The target is a DUF3617 domain-containing protein from Sphingorhabdus sp.

Target sequence: MSFALFRWLPIAFVSIGGCGSGATSELTAAQNANPKPGLWQTTTTLISVVPELQGEAKAAIDKLREPQVESICVSGTVPKIGETAFNLPCRYSKIADEGSRVQREAVCTGQDTVTWTGVRSSNDYDFRIEVKKIDPQSGRTLRTVVTQERGRRLGDC

Starting minibinder: MPSKRYRRRKGVLDEFLEFIRERARREGPSPEDEEAARQVYFVITDLIAYNARPALAIFYAPPGVLQ

Backbone model:
């Protein structure tokens, strides 16, 4: 019954059913993937650094293998990639997202290649983040830093 | 409740750089210590640059938007 109407209805009427498909459903799915505004808890854990640091440098960096927890109030203002303390300009070279699954790669100033892989929803995310420093002369990878970052919405700010 | 992780990461960096500077004052500069300082600096600045707020940007930046 509603499926037959679904095939031949004007676009505006298709969104009335609540279980239809089309432009309205696609926008709702995209909006549902965005972080819901509110208070978010983020947890970052250093997973690996290659090549491994030595001695006192390794001991210092190893402190960051303990989870680093922070709360962030998300107001709906969209941060730009590269909006950091260092204001590094970045350009996406690959976006292969599929629903809740994220797979993205960016090239940033200083020839960093950054990869995000993981899952997201409006209320949580879990990403593996890989940063490769590339030697501009040889194209070889000089260093790879991997972190795991999880976020969860705790409520309103 | 949770402390800002920018301050924790910066704290680790600042402590290590002070450790290296203090050793350089007593024993003179060394290329090994300068390289170690550079490596810790780059690792920690990567963590500051690409985690938390940049991860939230992944949600918002749709395909085709360049920054």
């Amino acid at each position: 019954m509603s499926f037959a109407l679904f095939r031949w209805l004007p676009i505006a009427f298709v969104s009335i059913g609540g279980c239809g498909s089309g432009a309205t459903s696609e926008l709702t799915a995209a909006q549902n993937a965005n972080p819901k505004p509110g208070l978010w808890q983020t947890t970052t854990t250093l997973i690996s650094v290659v090549p491994e640091l030595q001695g006192e440098a390794k001991a210092a960096i190893d402190k960051l293998r303990e989870p680093q927890v922070e709360s962030i109030c998300v107001s709906g203002t969209v941060p730009k990639i590269g909006e950091t303390a260092f204001n590094l300009p970045c350009r996406y070279s690959k976006i292969a997202d599929e629903g809740s699954r994220v797979q993205r790669e960016a090239v940033c100033t200083g020839q960093d290649t950054v990869t995000w892989t993981g899952v997201r929803s409006s209320n949580d995310y879990d990403f593996r983040i890989e940063v490769k420093k590339i030697d501009p002369q040889s194209g070889r990878t000089l260093r790879t830093v991997v972190t795991q970052e999880r976020g969860r919405r705790l409520g309103d700010c | 409740m949770p402390s800002k992780r920018y301050r924790r990461r910066k704290g680790v960096l600042d402590e290590f750089l002070e450790f290296i500077r203090e050793r350089a004052r007593r024993e003179g500069p060394s290329p090994e210590d300068e390289e170690a300082a550079r490596q810790v600096y780059f690792v920690i600045t990567d963590l500051i640059a690409y985690n938390a707020r940049p991860a939230l940007a992944i949600f918002y930046a749709p395909p085709g938007v360049l920054q």

All structures and binding effects described here are predicted by computation, and none has been measured.

## Round 1

Problem: The binder's Tyr6 grazes target Glu70, and its Gln39 rests against target Leu53. What follows from histidine in place of Tyr6 and proline in place of Gln39?

Solution: The design is far less likely to bind, by the model, and has no reliable pose. Proline may disrupt the binder's second helix, though neither swap is tested alone. The start remains the baseline.

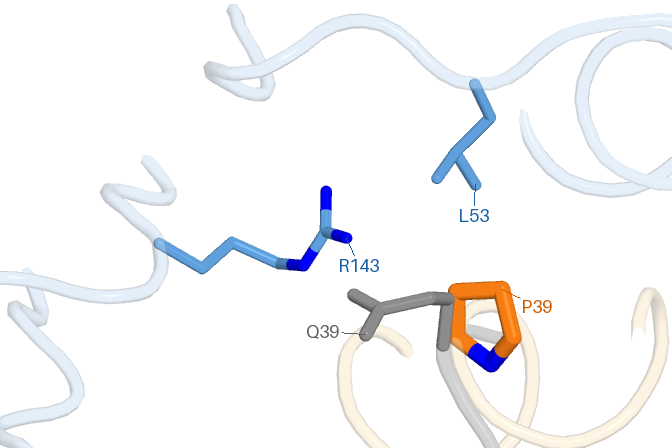
Proline (orange) in place of Gln39 (gray), with target Leu53 and Arg143 (blue). These views use one predicted model apiece and draw its polar contacts as dashes; the description keeps to bonds found in a majority of the models.

## Round 2

Problem: Binder Arg23 forms a salt bridge with target Glu56, and Ala55 touches target Glu149. What about proline in place of Arg23 and glycine in place of Ala55?

Solution: This ranks far lower, with no dependable placement. Both new residues tend to destabilize helices, and proline cannot form the salt bridge, so either could be responsible.

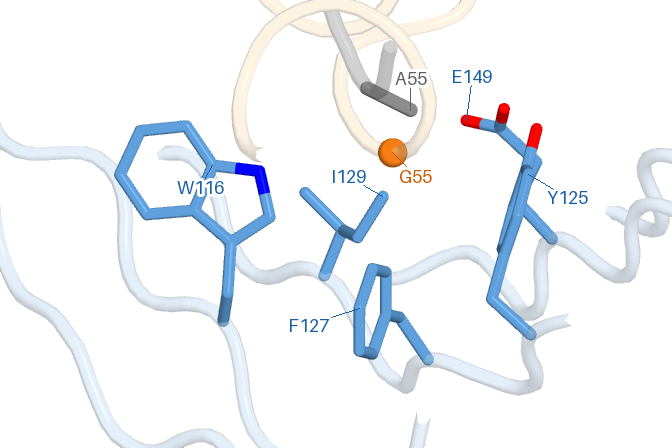
Glycine in place of Ala55, with target Phe127 and Glu149.

## Round 3

Problem: Binder Val12 meets target Ala60 and Lys63, while Pro62 brushes target Ile95. How do alanine in place of Val12 and valine in place of Pro62 fare?

Solution: The modelled interaction gets much weaker. Ala12 touches target Leu64, Val62 has no lasting partner, and hydrogen bonds to target Glu149 disappear. Reduced hydrophobic bulk or a looser loop may contribute.

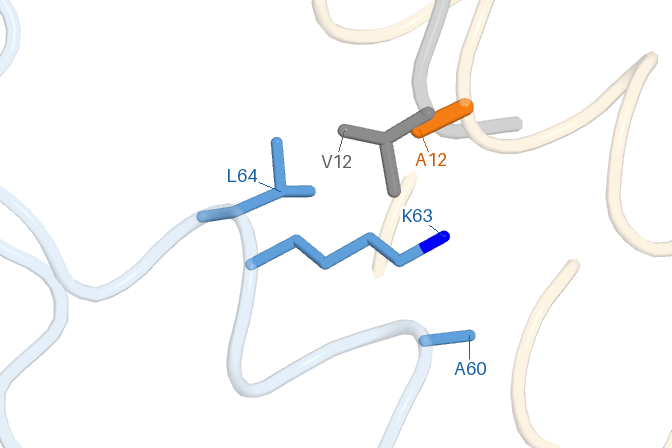
Alanine in place of Val12, with target Ala60, Lys63 and Leu64.

## Round 4

Problem: Binder Asn51 hydrogen-bonds to target Thr147 and Glu149, and binder Ala55 touches that glutamate. What do valine in place of Asn51 and glutamate in place of Ala55 do?

Solution: The pair is expected to enhance affinity and is carried forward. In a shifted pose, Val51 contacts target Thr147, and Glu55 meets target Ile72. Better nonpolar packing may outweigh repulsion between Glu55 and target Glu149.

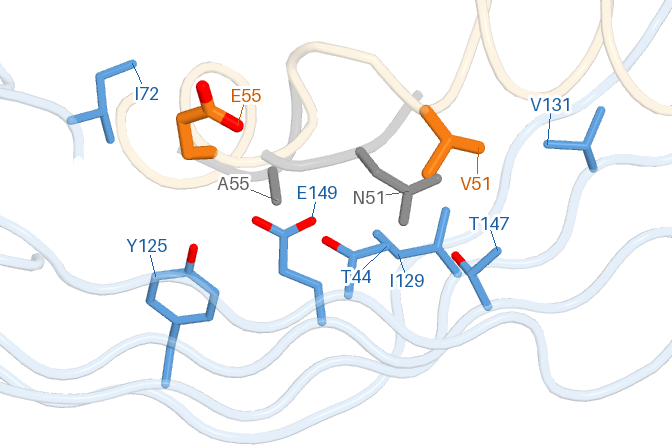
Valine in place of Asn51 and glutamate in place of Ala55, with target Ile72, Thr147 and Glu149.

## Round 5

Problem: Binder Leu47 lies against target Val145, and Ile58 against target Phe127. What happens with valine in place of Leu47 and alanine in place of Ile58?

Solution: The design ranks lower. The pose moves, leaving Val47 skimming target Thr147 and Ala58 without a stable contact. The shorter side chains probably fill these hydrophobic sites less well.

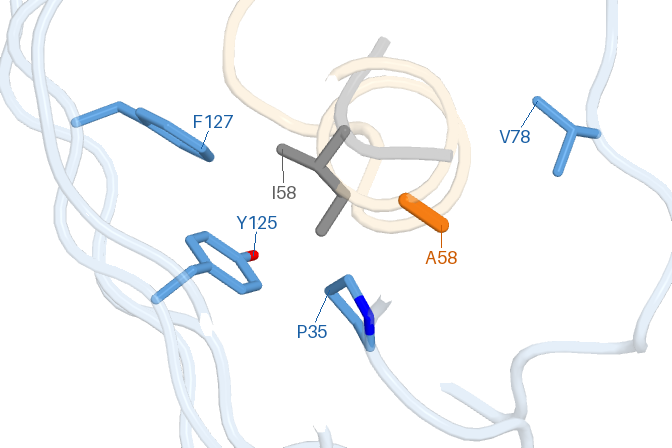
Alanine in place of Ile58, with target Tyr125 and Phe127.

## Round 6

Problem: Binder Lys4 contacts target Glu70, including a backbone hydrogen bond, and Leu47 touches target Val145. What of glutamine in place of Lys4 and methionine in place of Leu47?

Solution: Binding is far less likely, by the model, and no convincing pose emerges. Losing a positive charge near glutamate, or adding methionine's flexibility, could matter, but there are no contacts to confirm either.

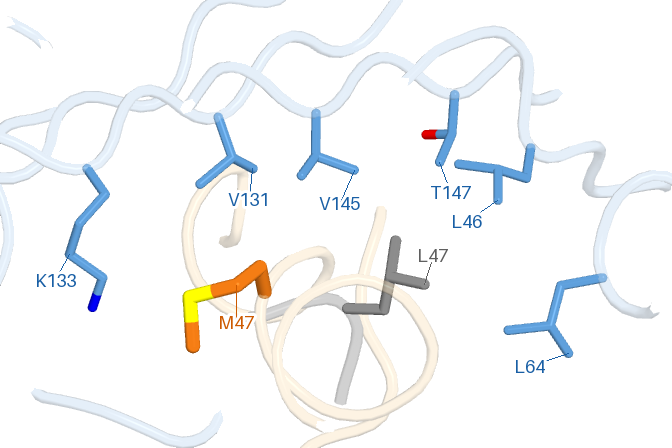
Methionine in place of Leu47, laid onto the earlier pose, with target Val145 and Thr147.

## Round 7

Problem: Binder Val43 nestles against target Val49 and Ile61, and Pro63 against target Ile95. How do glutamine in place of Val43 and tyrosine in place of Pro63 compare?

Solution: They rank far lower, and the binder's position is uncertain. A polar amide plausibly suits that hydrophobic patch poorly, although the loop swap may also count.

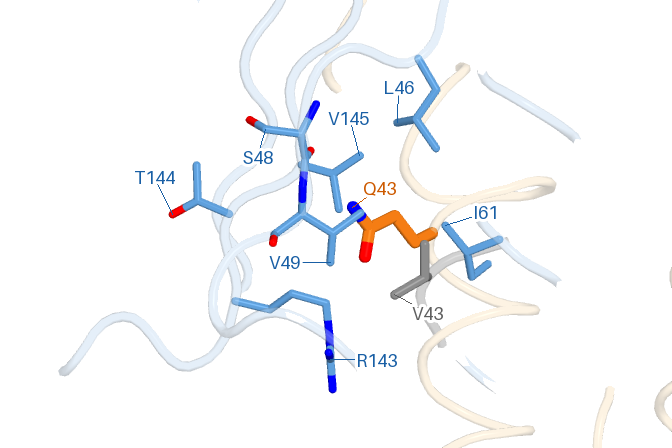
Glutamine in place of Val43, laid onto the earlier pose, with target Val49 and Ile61.

## Round 8

Problem: Binder Phe42 just reaches target Arg143, and Tyr60 grazes target Val78 and Pro79. What comes of arginine in place of Phe42 and phenylalanine in place of Tyr60?

Solution: The modelled interaction gets stronger, giving a new baseline. The binder resettles, with Phe60 against target Arg104 and Val51 against target Ile129. Arg42 lies beside target Arg143 despite their like charges, so the gain may come from wider repacking.

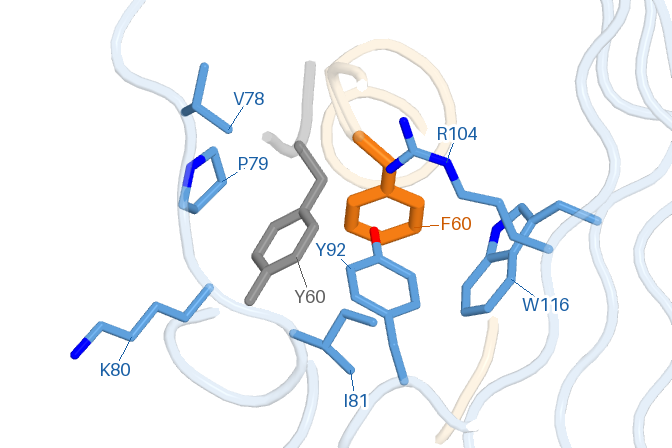
Phenylalanine in place of Tyr60, with target Val78, Pro79 and Arg104.

## Round 9

Problem: Binder Arg8 touches target Gln68, and Glu55 brushes target Ile72. What about glutamate in place of Arg8 and alanine in place of Glu55?

Solution: This ranks higher and becomes the baseline. Glu8 keeps the same partner, while the restored Ala55 meets target Phe127 and makes a backbone hydrogen bond to target Glu149. Removing a negative charge there probably helps, though that swap is not isolated.

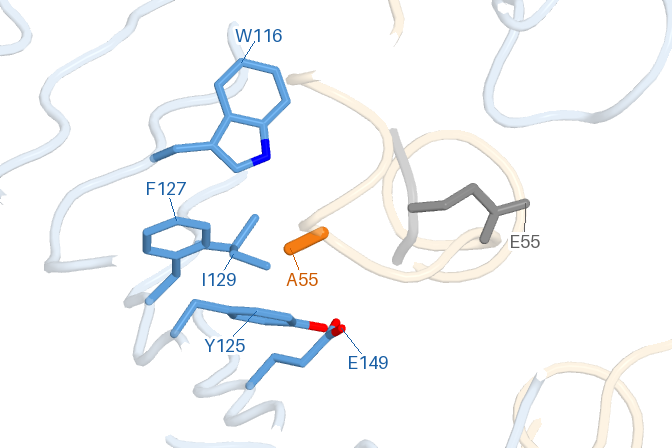
Alanine in place of Glu55, the old binder laid onto the new pose, with target Phe127 and Glu149.

## Round 10

Problem: Binder Ile48 grazes target Ala85, and Leu66 contacts target Cys90 and Tyr92. What do glycine in place of Ile48 and methionine in place of Leu66 bring?

Solution: The ranking is about the same, so the baseline stays. Gly48 makes a backbone hydrogen bond to target Asn87. Met66 meets target Phe86 and Tyr92 but lacks leucine's backbone bond to target Cys90. Gains and losses may cancel.

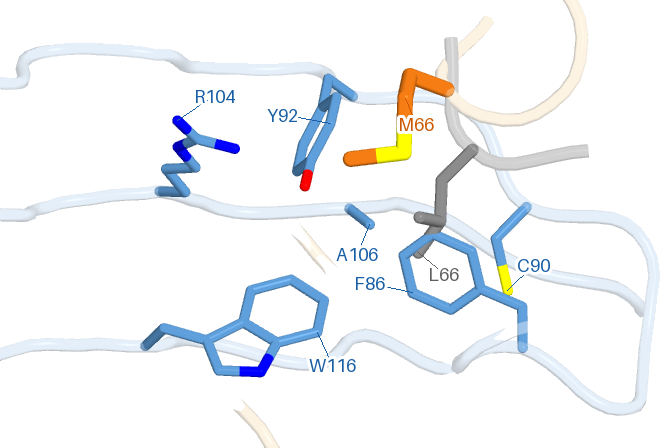
Methionine in place of Leu66, with target Phe86, Cys90 and Tyr92.

## Round 11

Problem: Binder Phe16 covers target Glu56, Ala57 and Ala60. Binder Tyr50 sits among target Leu88, Cys108, Val114 and Val131, hydrogen-bonding to target Asp112. What follows from tryptophan in place of Phe16 and phenylalanine in place of Tyr50?

Solution: The swaps are expected to reduce affinity greatly. Trp16 keeps the same partners, whereas Phe50 loses target Leu88 and Asp112. The missing hydroxyl is the likelier cause, though tryptophan's bulk cannot be excluded.

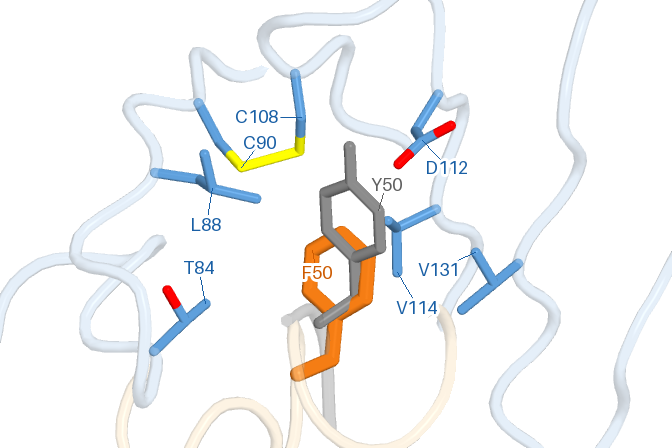
Phenylalanine in place of Tyr50, with target Leu88, Asp112 and Val114.

## Round 12

Problem: Binder Arg9 leans on target Leu64, and Phe19 on target Glu56. How do proline in place of Arg9 and tyrosine in place of Phe19 fare?

Solution: The modelled interaction gets weaker. Both contacts persist, and Tyr19 adds a hydrogen bond to target Glu56. However, binder Lys4 and Arg5 lose bonds to target Glu70 and Glu149, respectively, suggesting that proline distorts the first helix.

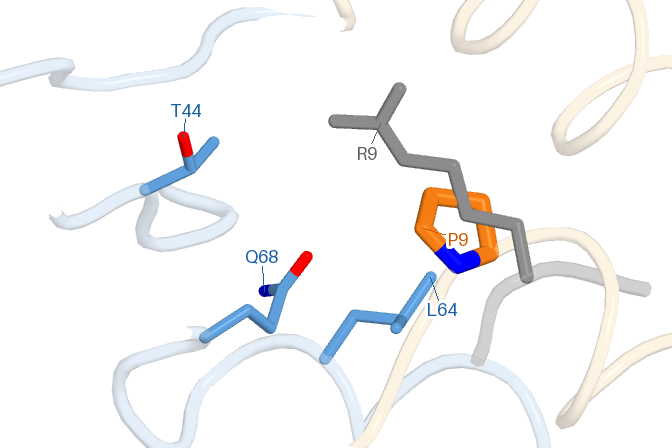
Proline in place of Arg9, with target Leu64 and Gln68.

## Round 13

Problem: Binder Arg42 touches target Arg143, with which binder Asp46 forms a salt bridge. What happens with tryptophan in place of Arg42 and glutamine in place of Asp46?

Solution: The design ranks lower. Trp42 packs broadly and hydrogen-bonds to target Asp112, while Gln46 touches target Val131. Yet the salt bridge goes, and a pose shift separates binder Lys4 from target Val69 and Glu70. These losses apparently outweigh the added packing.

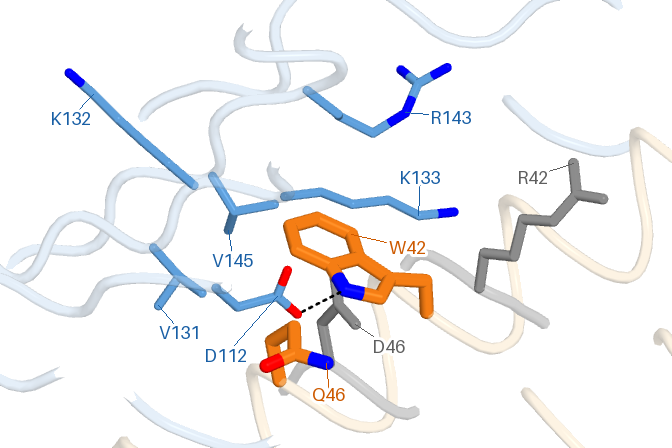
Tryptophan in place of Arg42 and glutamine in place of Asp46, with target Asp112, Val131 and Arg143.

## Round 14

Problem: Binder Lys4 hydrogen-bonds to target Val69 and Glu70, and Arg9 touches target Leu64. What of arginine in place of Lys4 and valine in place of Arg9?

Solution: Predicted affinity hardly changes, and neither swap is kept. Arg4 retains the backbone bond to target Glu70, and Val9 still meets target Leu64. Position 9 seems not to need a charge.

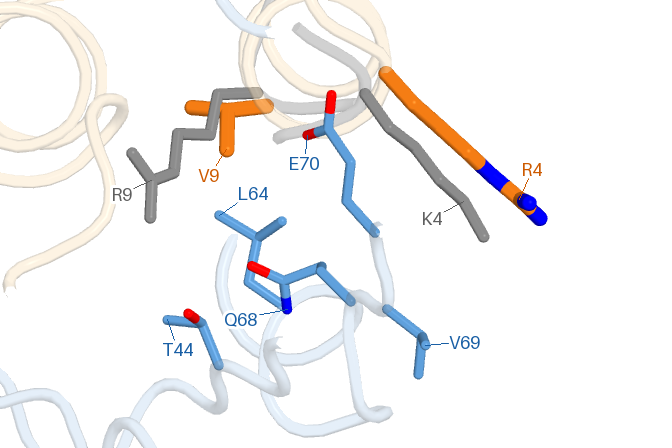
Arginine in place of Lys4 and valine in place of Arg9, with target Leu64 and Glu70.

## Round 15

Problem: Binder Leu47 contacts target Val145, and Val51 contacts target Ile129. What do tyrosine in place of Leu47 and serine in place of Val51 do?

Solution: By the model, the design is much less likely to bind. In an altered pose, Tyr47 meets target Leu46, Leu64 and Thr147, while Ser51 only grazes target Glu149. The larger ring may displace the helix, and serine gives up hydrophobic packing.

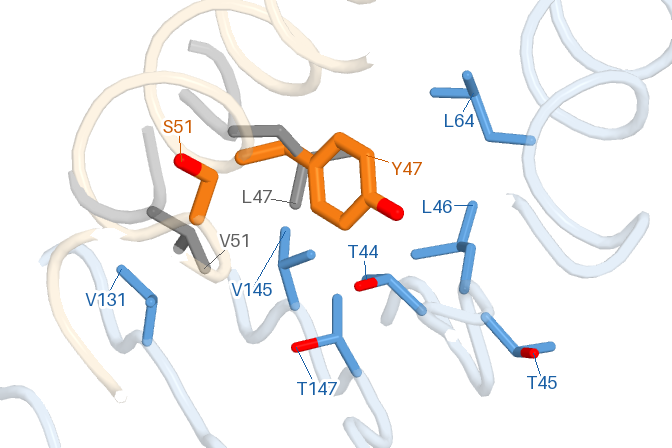
Tyrosine in place of Leu47 and serine in place of Val51, with target Leu64, Val145 and Thr147.

## Round 16

Problem: Binder Ala49 lightly touches target Ala85, Phe86 and Leu88, while binder Ala52 has no regular partner. What about glycine in place of Ala49 and glutamine in place of Ala52?

Solution: This ranks about level with the baseline, which stands. Gly49 still only skims that target loop, and Gln52 reaches target Thr84. Both positions appear peripheral.

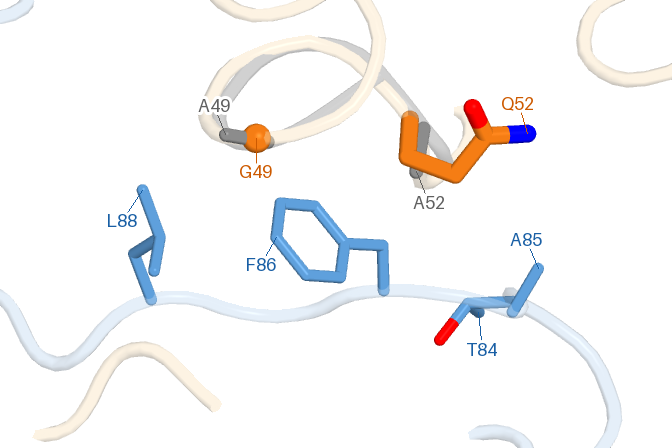
Glycine in place of Ala49 and glutamine in place of Ala52, with target Thr84, Phe86 and Leu88.

## Round 17

Problem: Binder Asp46 pairs with target Arg143, and Phe59 sits among target residues including Pro35, Val102, Arg104 and Phe127. What comes of glutamate in place of Asp46 and tyrosine in place of Phe59?

Solution: The modelled interaction is essentially unchanged, and the baseline holds. Glu46 preserves the salt bridge. Tyr59 gains a hydrogen bond to target Arg120 but loses target Val102 and Arg104, perhaps an even trade.

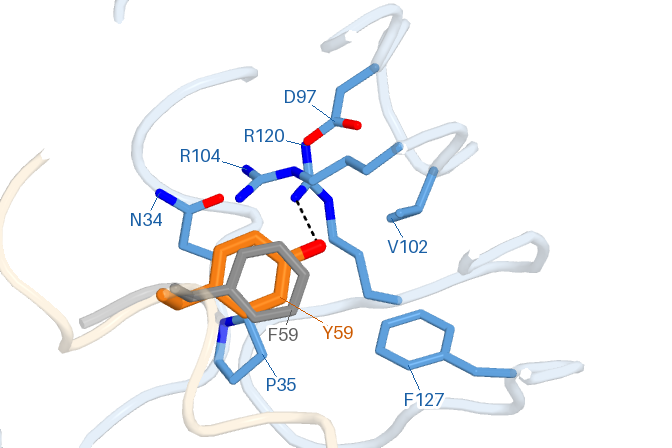
Tyrosine in place of Phe59, with target Pro35, Arg120 and Phe127.

## What the target wants

The best design comes from round 9. It ranks far higher than the start and has a confidently predicted interface. It carries glutamate in place of Arg8, arginine in place of Phe42, valine in place of Asn51 and phenylalanine in place of Tyr60.

Final sequence: MPSKRYRERKGVLDEFLEFIRERARREGPSPEDEEAARQVYRVITDLIAYVARPALAIFFAPPGVLQ

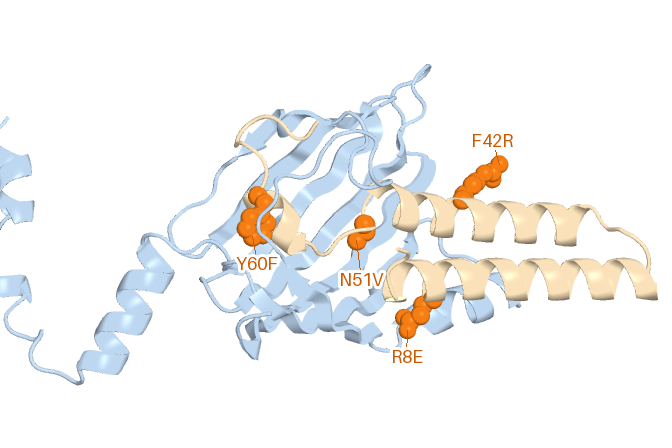
The final complex, with the target pale blue, the binder pale orange and the changed side chains as orange spheres.

Because swaps come in pairs, preferences at single positions are inferences. The predictions favor aliphatic side chains of fitting size: Val12 against target Ala60 and Leu64, Val43 against target Val49 and Ile61, Leu47 against target Val145, Val51 against target Ile129, and Ile58 against target Trp116. They also favor aromatic rings at binder positions 59 and 60, and Tyr50 with its hydroxyl on target Asp112. Around this core, they prefer an acid at position 46 for target Arg143, a basic residue at position 4 near target Glu70, and alanine at position 55 beside target Glu149.

The predictions argue against putting proline in the helices, shrinking the hydrophobic anchors or making them polar, and trading a salt bridge for bulk.